Researcher: This mostly helical site mixes greasy side chains with charged ones, so a binder has to cover nonpolar surface without stranding charges away from water. The target is a DUF1127 domain-containing protein from Paracoccaceae.

Its sequence is: MHAAALSGPARSRTTTAANNTNHGLLLRVRAYFAGRRVERRTLEELGMTTNRELADLGLSRYDVPRIAALAGRQAAEKFLSA

The starting antibody Fv is: VH: QVQLQESGPGLVKPSETLSLTCTVSGFSISKGTWHWVRQAPGKGLEWLGVIGKRRTPLYNTPFTSRLTISVDTSKNQFSLKLSSVTAADTAVYYCARLYDNYLDHWGQGTLVTVSS VL: EIVLTQSPDFQSVTPKEKVTITCRASQSIGTNLHWYQQKPDQSPKLLIKHASTLESGIPSRFSGSGSGTDFTLTINSLEAEDAATYYCQQRTGMMWTFGQGTKLEIK

Co-folded model of the target and the binder:
């Protein structure tokens, strides 16, 4: 791996079309990580919630992964629509 | 005694943002889970979204890009913002509280008309 | 997504008659089906929870039954004040749906 220090990656020139493509890709990458952050936060918060408290919300422990994933997907979608 | 009251402008112009607030009394907003539901004139109930103790909202799929639900704990309020409205968004808007799998307390509702 | 389909959409009824409203879920929801009554110009009011349990303060002429995909709301002796629109509601995870409503009017 350290042999890669002998030459850097080839430098590519950015054009207007390439800038537009890279901008859209970077936005999608940021949206992905925004969604993952919300999903993980939701998993942590609901993981700290007792089974009794989940039941008061009409949820079981088995619902938690699906809810967290939904929250993450919606956060990513909102990030892209901003 | 838990009470919910919607407030906000009754008239909104197309393409603008509809903004409503629900004021909760008799119960700490930080301890509950709160919903927005709307009803177009002569139509049925349509669920919009929910926000819980953890402040992470969840939205009904058609509204995800336009709808924002938030909480202001200091005022014991939660809010709805719906962007880019059209006449199809004309409705009575209700706030409600979750208990178990159902909504046990509802506000009185507020009519919002989207018109030029 | 779970769709709730009510039947009928509308019914004109005579006082003292028995009225039956149905709600069908597109997938099994166990007994997690709740009924609301909405009178003209009022907010919805919970009638029946978990398919068959009457909410406190609701008259005993109301009853509910069913499980899985097929649910029924029954009014055993209709009174004039029961003229309203009735909605079924379910929840799977955090996704909420209502039936399209059944409007009851007095003949």
């Amino acid at each position: 791996m350290h042999a890669a220090a002998l030459s850097g990656p080839a430098r590519s020139r950015t054009t207007t079309a390439a800038n537009n493509t890279n901008h859209g890709l970077l936005l999608r990458v940021r949206a992905y990580f925004a969604g993952r952050r919300v999903e993980r936060r939701t998993l942590e918060e609901l993981g700290m919630t007792t089974n009794r408290e989940l039941a008061d919300l009409g949820l079981s422990r088995y619902d938690v992964p699906r809810i967290a994933a939904l929250a993450g997907r919606q956060a990513a979608e909102k990030f892209l629509s901003a | 005694q838990v009470q919910l009251q919607e407030s906000g402008p009754g008239l909104v112009k197309p393409s603008e943002t509809l903004s409503l607030t629900c004021t909760v009394s008799g119960f700490s907003i930080s301890k509950g889970t709160w919903h927005w539901v709307r009803q177009a004139p002569g139509k049925g109930l349509e669920w919009l979204g929910v926000i819980g103790k953890r402040r992470t909202p969840l939205y009904n799929t058609p509204f995800t890009s336009r709808l924002t639900i938030s909480v202001d704990t200091s005022k014991n309020q939660f809010s709805l913002k719906l962007s880019s409205v059209t006449a199809a968004d004309t409705a009575v808007y209700y706030c409600a509280r979750l208990y178990d799998n159902y909504l046990d307390h509802w506000g009185q509702g507020t009519l919002v008309t989207v018109s030029s | 997504e779970i769709v709730l389909t009510q039947s009928p959409d509308f019914q004109s009824v005579t006082p003292k008659e028995k009225v039956t409203i149905t709600c069908r879920a597109s997938q099994s929801i166990g007994t997690n089906l709740h009924w609301y009554q909405q009178k003209p110009d009022q907010s919805p009011k919970l009638l029946i929870k978990h398919a068959s349990t009457l909410e406190s303060g609701i008259p005993s002429r109301f009853s509910g039954s069913g499980s899985g995909t097929d649910f029924t709301l029954t009014i055993n002796s209709l009174e004039a004040e029961d003229a309203a629109t009735y909605y079924c509601q379910q929840r799977t995870g955090m996704m909420w749906t209502f039936g399209q409503g059944t409007k009851l009017e007095i003949k």

Modeller: Every structure and binding effect here is a computational prediction, not a measurement. Numbering is sequential along each chain; binder residues carry VH or VL, and all others are the target's.

At the start, VH L58 rests against L70 and A71, while VH Y59 and nearby framework residues meet Q74 and K78. Both CDR3 loops gather around L57.

Researcher: Where does VH G52→L stand relative to the starting design?

Modeller: Ahead in predicted binding, so it becomes the parent, the design that further mutations build on. The CDR-H2 glycine has no lasting contact, whereas leucine grazes L57. VH T33 also settles against L57, and VL R91 trades contact with L59 for a hydrogen bond to the G58 backbone. The benefit may lie in how these neighbours sit.

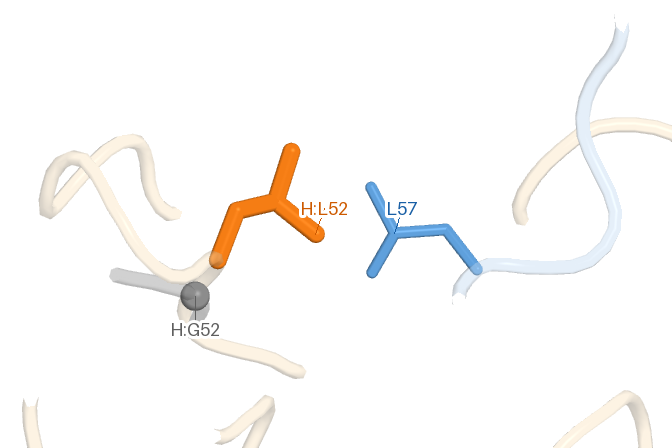
VH G52→L near L57, with the old side chain gray, the new one orange and the target blue. These views use one predicted model apiece and draw its polar contacts as dashes; a bond that most other predictions lack is treated as absent in the text.

Researcher: True or false: VH L98→N changes binding very little.

Modeller: False; predicted binding improves, and this is the new parent. Leucine in CDR-H3 lies against L57, which asparagine only brushes. That reduced contact does not explain the gain, though an amide may suit the nearby polar backbone.

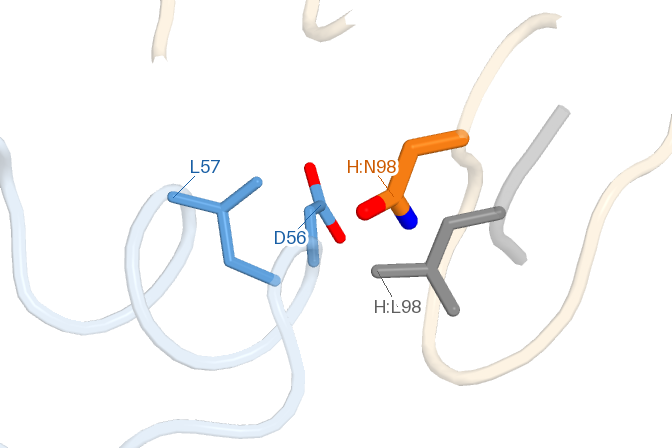
VH L98→N beside D56 and L57.

Researcher: Is VH R55→G harmful or helpful?

Modeller: Neither, by the prediction, so the parent stays. Neither residue holds a contact with the target from this CDR-H2 position, so there seems little to lose.

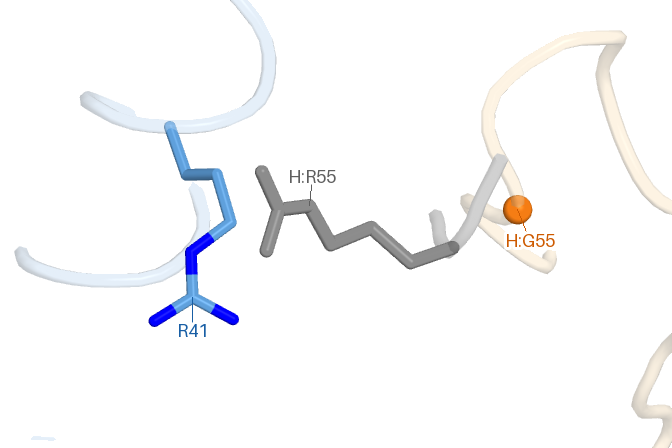
VH R55→G near R41.

Researcher: Where does VH I29→V stand against the parent?

Modeller: Level in modelled binding, and it is not kept. This CDR-H1 side chain loses one carbon and engages the target neither before nor after.

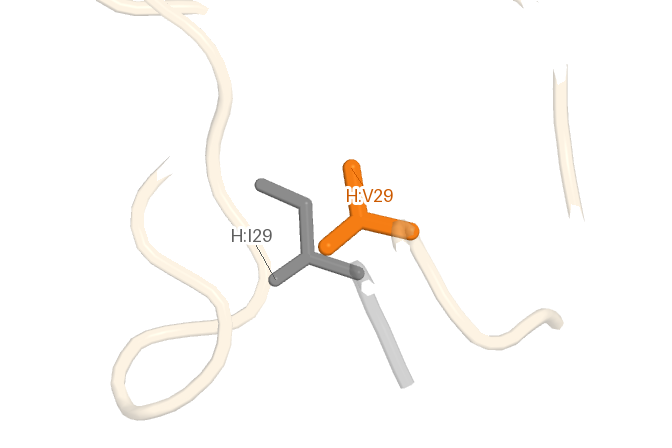
VH I29→V, with no target residue close enough to draw.

Researcher: True or false: VH L52→G + VH N98→D + VH Y99→L + VL R91→N makes little difference.

Modeller: False; predicted binding deteriorates sharply, and the parent stays. In the parent, VH L52 has no stable contact, VH N98 brushes L57, VH Y99 brushes D56, and VL R91 hydrogen-bonds to the G58 backbone. The variant cannot be placed reliably, so its contacts are unknown. A new acid near D56 could be unfavourable, but no single mutation can be blamed.

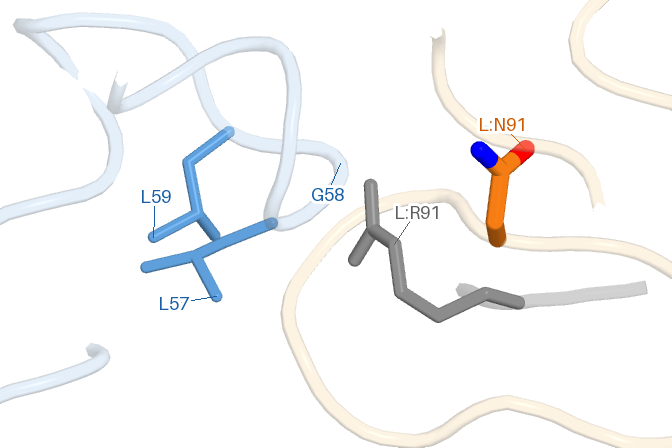
VL R91→N beside L57, G58 and L59.

Researcher: Is VH L52→G + VH T56→V + VH D100→I + VL R91→L harmful or helpful?

Modeller: Very harmful, the prediction says, so it is dropped. VH T56 sits against T42 and hydrogen-bonds to E45; valine, lacking the hydroxyl, only skims V38, T42 and A71. VH I100 replaces a backbone bond to D56 with glancing contacts, and VL L91 leans on G58 without arginine's hydrogen bond. VH position 52 stays unengaged. Lost polar pairing plausibly contributes.

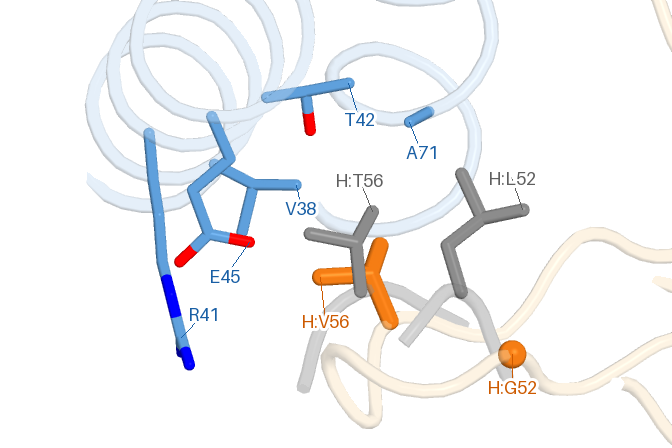
VH T56→V + VH L52→G with V38, R41, T42, E45 and A71.

Researcher: How does VH L58→Y compare with the parent?

Modeller: Far behind in predicted binding, so leucine stays. It fits against L70 and A71, whereas the tyrosine variant has no dependable modelled arrangement. I infer that this nonpolar patch accommodates a large, hydroxyl-bearing ring poorly.

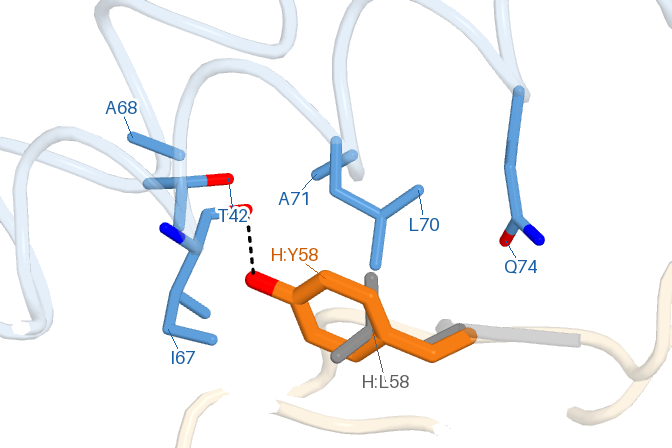
VH L58→Y among I67, L70, A71 and Q74.

Researcher: True or false: VH L52→R leaves binding much as it is.

Modeller: False; computed binding deteriorates, and the parent stands. Leucine has no persistent contact here, while arginine hydrogen-bonds to T49. VH R55 also gains contact with E45, and VH T56 bonds to R41. These gains do not explain the loss; perhaps they fail to repay the cost of taking arginine's charge partly out of water.

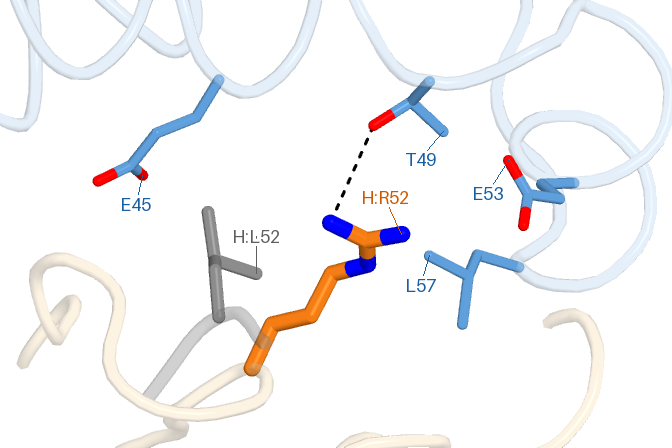
VH L52→R with E45, T49, E53 and L57.

Researcher: Is VH L52→G alone harmful or helpful?

Modeller: Harmful, as modelled, which agrees with the first step, so leucine remains. Neither residue has a firm contact to explain this. Glycine may simply leave the loop too flexible.

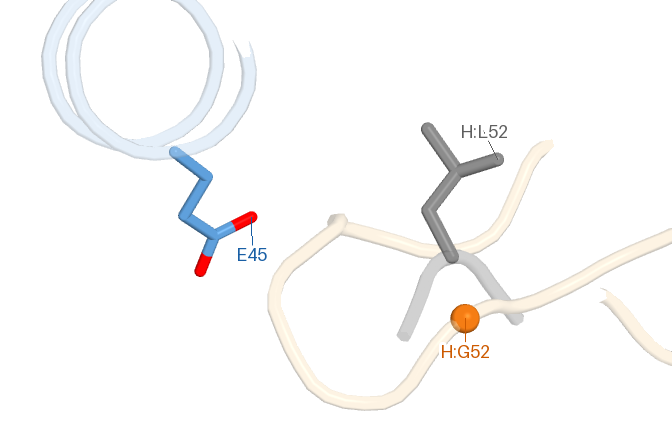
VH L52→G near E45.

Researcher: Where does VH L52→D + VH N98→S + VH D100→G + VL G93→E stand?

Modeller: Behind the parent in predicted binding, and it is set aside. VH position 52 remains unengaged, VH S98 loses the light touch on L57, and VH T33 also lets go of L57. VH G100 keeps the backbone bond to D56, which needs no side chain. VL E93 presses against R66, which glycine only grazes. Poorer coverage of L57 may outweigh that gain.

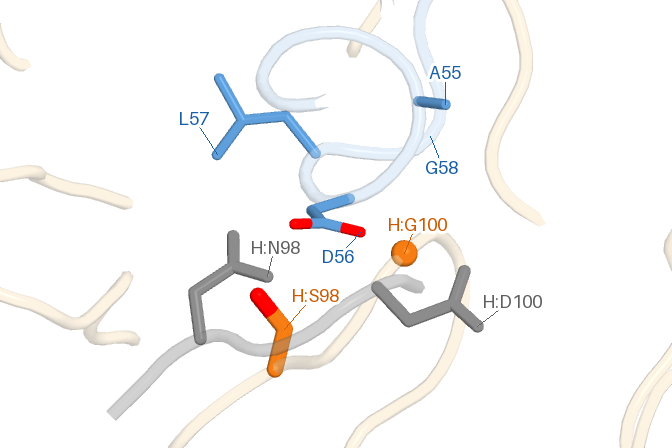
VH D100→G + VH N98→S beside A55, D56, L57 and G58.

Researcher: True or false: VH T33→V + VH T56→S + VL R91→G + VL G93→L changes binding very little.

Modeller: False; predicted binding improves, and all four enter the parent. VH V33 covers L57 as threonine does. VH S56 gives up T42 but adds a backbone hydrogen bond to E45 alongside the side-chain one. The backbones of VH K53 and VH R54 also bond to E45, and VH L52 now lies against it.

VL G91 loses arginine's bond to G58 and only skims that region, but VL L93, replacing a glycine that grazes R66, pairs with the G58 backbone and meets D63. CDR-H2 appears to cradle the E45 carboxylate better, though this step cannot apportion credit.

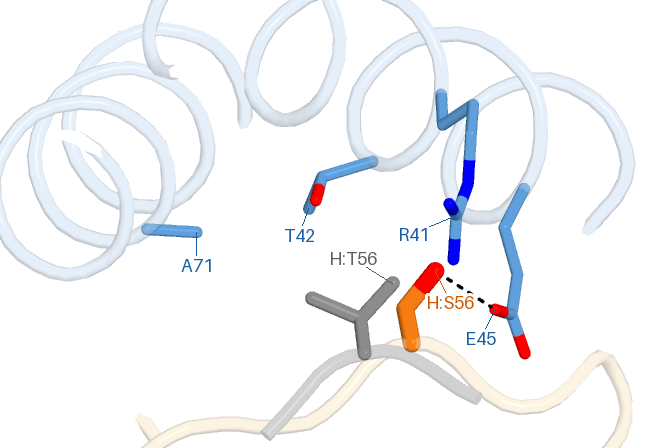
VH T56→S with R41, T42, E45 and A71.

Researcher: Is VH L58→R harmful or helpful?

Modeller: Severely harmful in the prediction, so it is not kept. Arginine retains L70 but loses A71. VL M95 leaves L70, VH Y59 stops resting on Q74, and VH T64 exchanges its backbone bond to K78 for a bond to Q74. Together with the tyrosine result, this suggests the patch needs a compact, nonpolar partner.

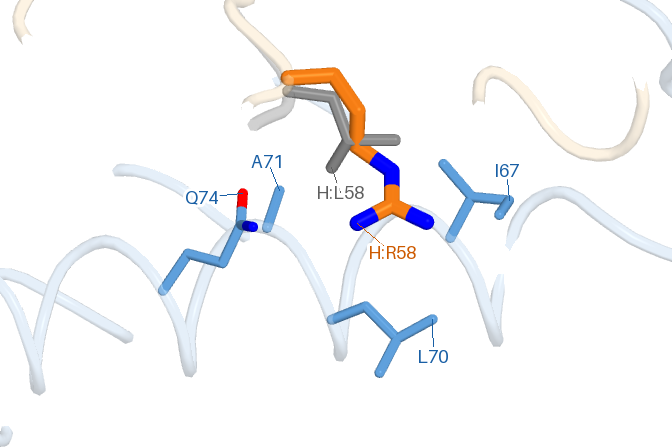
VH L58→R among I67, L70, A71 and Q74.

Researcher: Where does VH K53→P stand relative to the parent?

Modeller: Behind in computed binding, so lysine stays. It forms a salt bridge with E53 and a backbone bond to E45. Proline has neither the charge nor a backbone NH, and merely brushes E45 and L57. VH R54 and VH S56 lose their backbone bonds to E45, and VH L52 its contact there. New contacts between VH S56 and T42 apparently do not compensate.

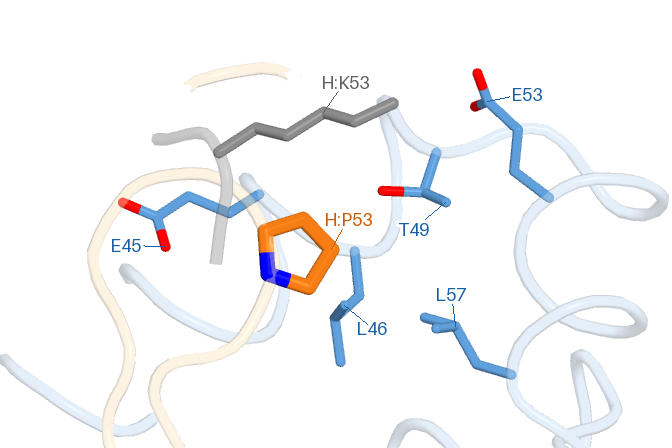
VH K53→P with E45, L46, T49, E53 and L57.

Researcher: True or false: VH R55→L has little effect on binding.

Modeller: False; modelled binding weakens, and the parent is unchanged. Arginine only skims R41 and E45, whereas leucine lies against both and bonds to E45 through its backbone. However, VH L52 leaves E45, and VH K53, though now resting against E45, loses its backbone bond there and its salt bridge with E53. The local gain seems to come at the neighbours' expense.

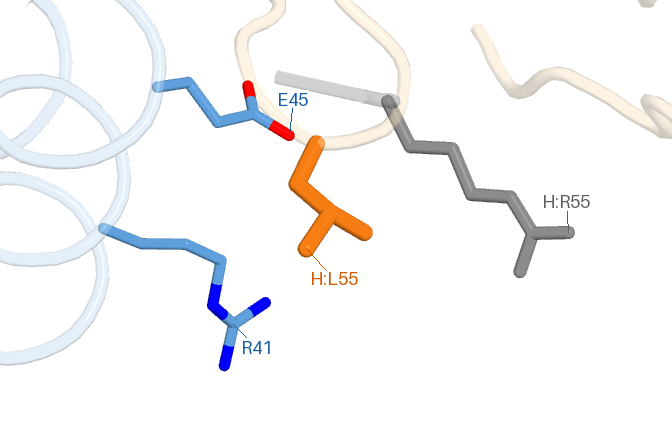
VH R55→L beside R41 and E45.

Researcher: Is VH R55→G harmful or helpful in the current parent?

Modeller: Helpful, the prediction says, and it is carried forward. Arginine's faint contacts with R41 and E45 shrink to a touch on E45, which does not explain the gain. The same mutation is neutral in the earlier parent, so glycine's backbone freedom may matter only once the loop wraps around E45.

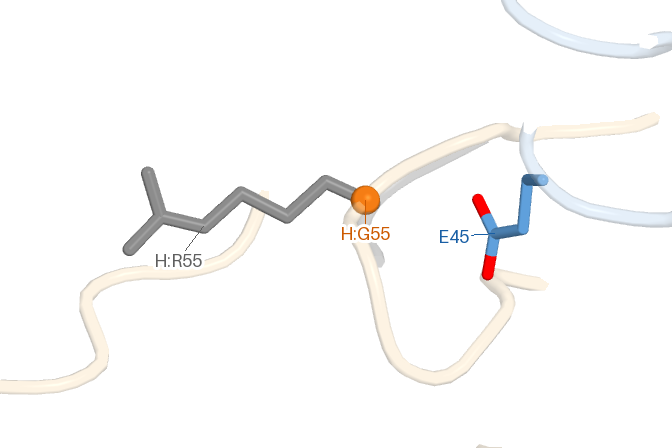
VH R55→G beside E45.

Researcher: How does VH L52→V stand against this parent?

Modeller: Far behind in predicted binding, so it is dropped. Leucine by now nestles against E45, L46 and L57; the shorter valine scarcely reaches E45 and L46. VH K53 loses its backbone bond to E45, and VH R54 stops resting on E45 and M48. VH S56 gains a bond to T42 and VH D100 one to D56, but leucine's reach appears to matter more.

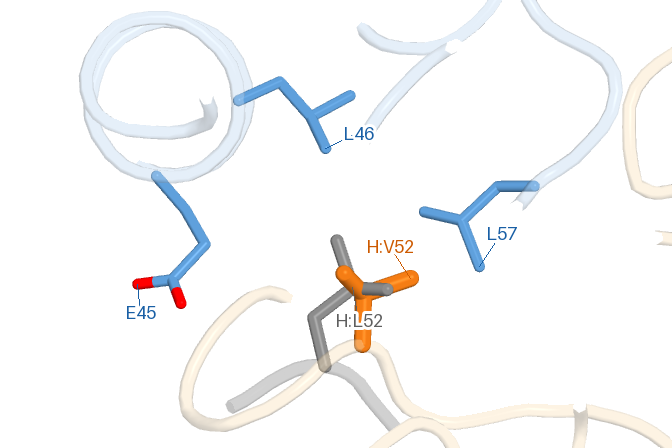
VH L52→V with E45, L46 and L57.

Researcher: True or false: VH S56→T changes binding very little.

Modeller: False; predicted binding deteriorates, so serine stays. Threonine keeps the side-chain bond to E45 and meets T42, but loses the backbone bond. VH L52 leaves L46 and L57, and VL M94 loses its backbone pairing with L57, although VH T68 gains a bond to K78 and VH N101 one to D56. The extra methyl group probably shifts the loop's seating.

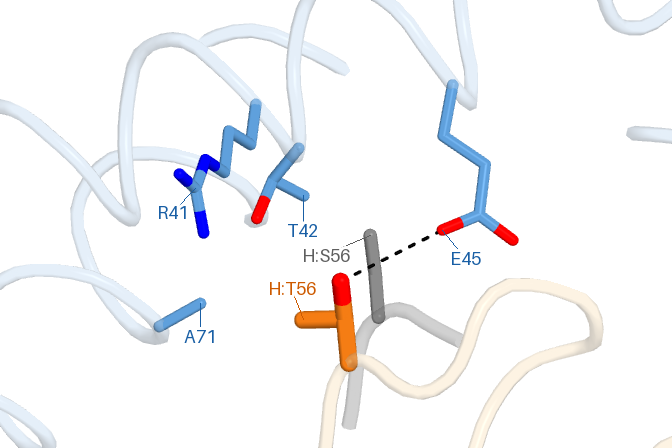
VH S56→T with R41, T42, E45 and A71.

Researcher: Which design comes out best overall?

Modeller: The one carrying VH T33→V + VH G52→L + VH R55→G + VH T56→S + VH L98→N + VL R91→G + VL G93→L. Its predicted binding is far better than the starting design's, and its interface is modelled with confidence.

Its sequence is: VH: QVQLQESGPGLVKPSETLSLTCTVSGFSISKGVWHWVRQAPGKGLEWLGVILKRGSPLYNTPFTSRLTISVDTSKNQFSLKLSSVTAADTAVYYCARNYDNYLDHWGQGTLVTVSS VL: EIVLTQSPDFQSVTPKEKVTITCRASQSIGTNLHWYQQKPDQSPKLLIKHASTLESGIPSRFSGSGSGTDFTLTINSLEAEDAATYYCQQGTLMMWTFGQGTKLEIK

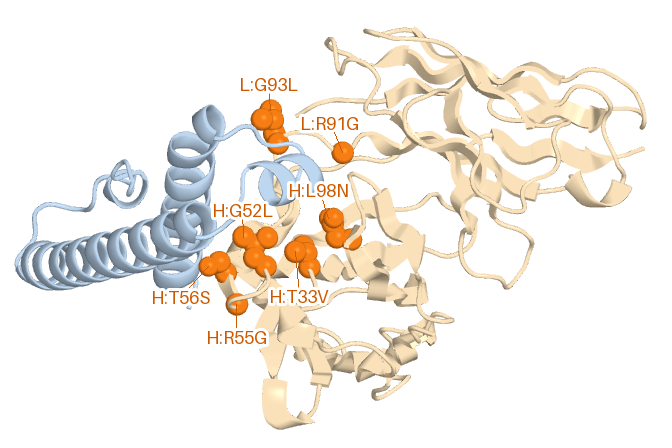
The whole final complex, with the target pale blue, the binder pale orange and side chains that differ from the start as orange spheres.

Researcher: What does this target want from a binder?

Modeller: The predictions favour a CDR-H2 that surrounds E45 with hydrogen bonds, from the backbones of VH K53, VH R54 and VH S56 and from that serine's hydroxyl. In this setting they prefer glycine at VH 55, while the positive charge of VH K53 pairs with E53.

They also favour well-fitted aliphatic side chains: leucine at VH 52 against L46 and L57, and leucine at VH 58 against L70 and A71. VH V33, VL M94 and VL M95 extend that nonpolar cover. VH N98, VH N101, VL L93 and VL M94 bond to the target backbone from A55 to G58, while VH Y59 and the framework hold Q74 and K78. Of these supporting residues, only VH N98 is tested alone.

The predictions argue against tyrosine or arginine at VH 58; glycine, valine or arginine at VH 52; proline at VH 53; leucine at VH 55; and threonine at VH 56. They favour preserving the fit around E45 and L57 over adding a contact that disturbs it.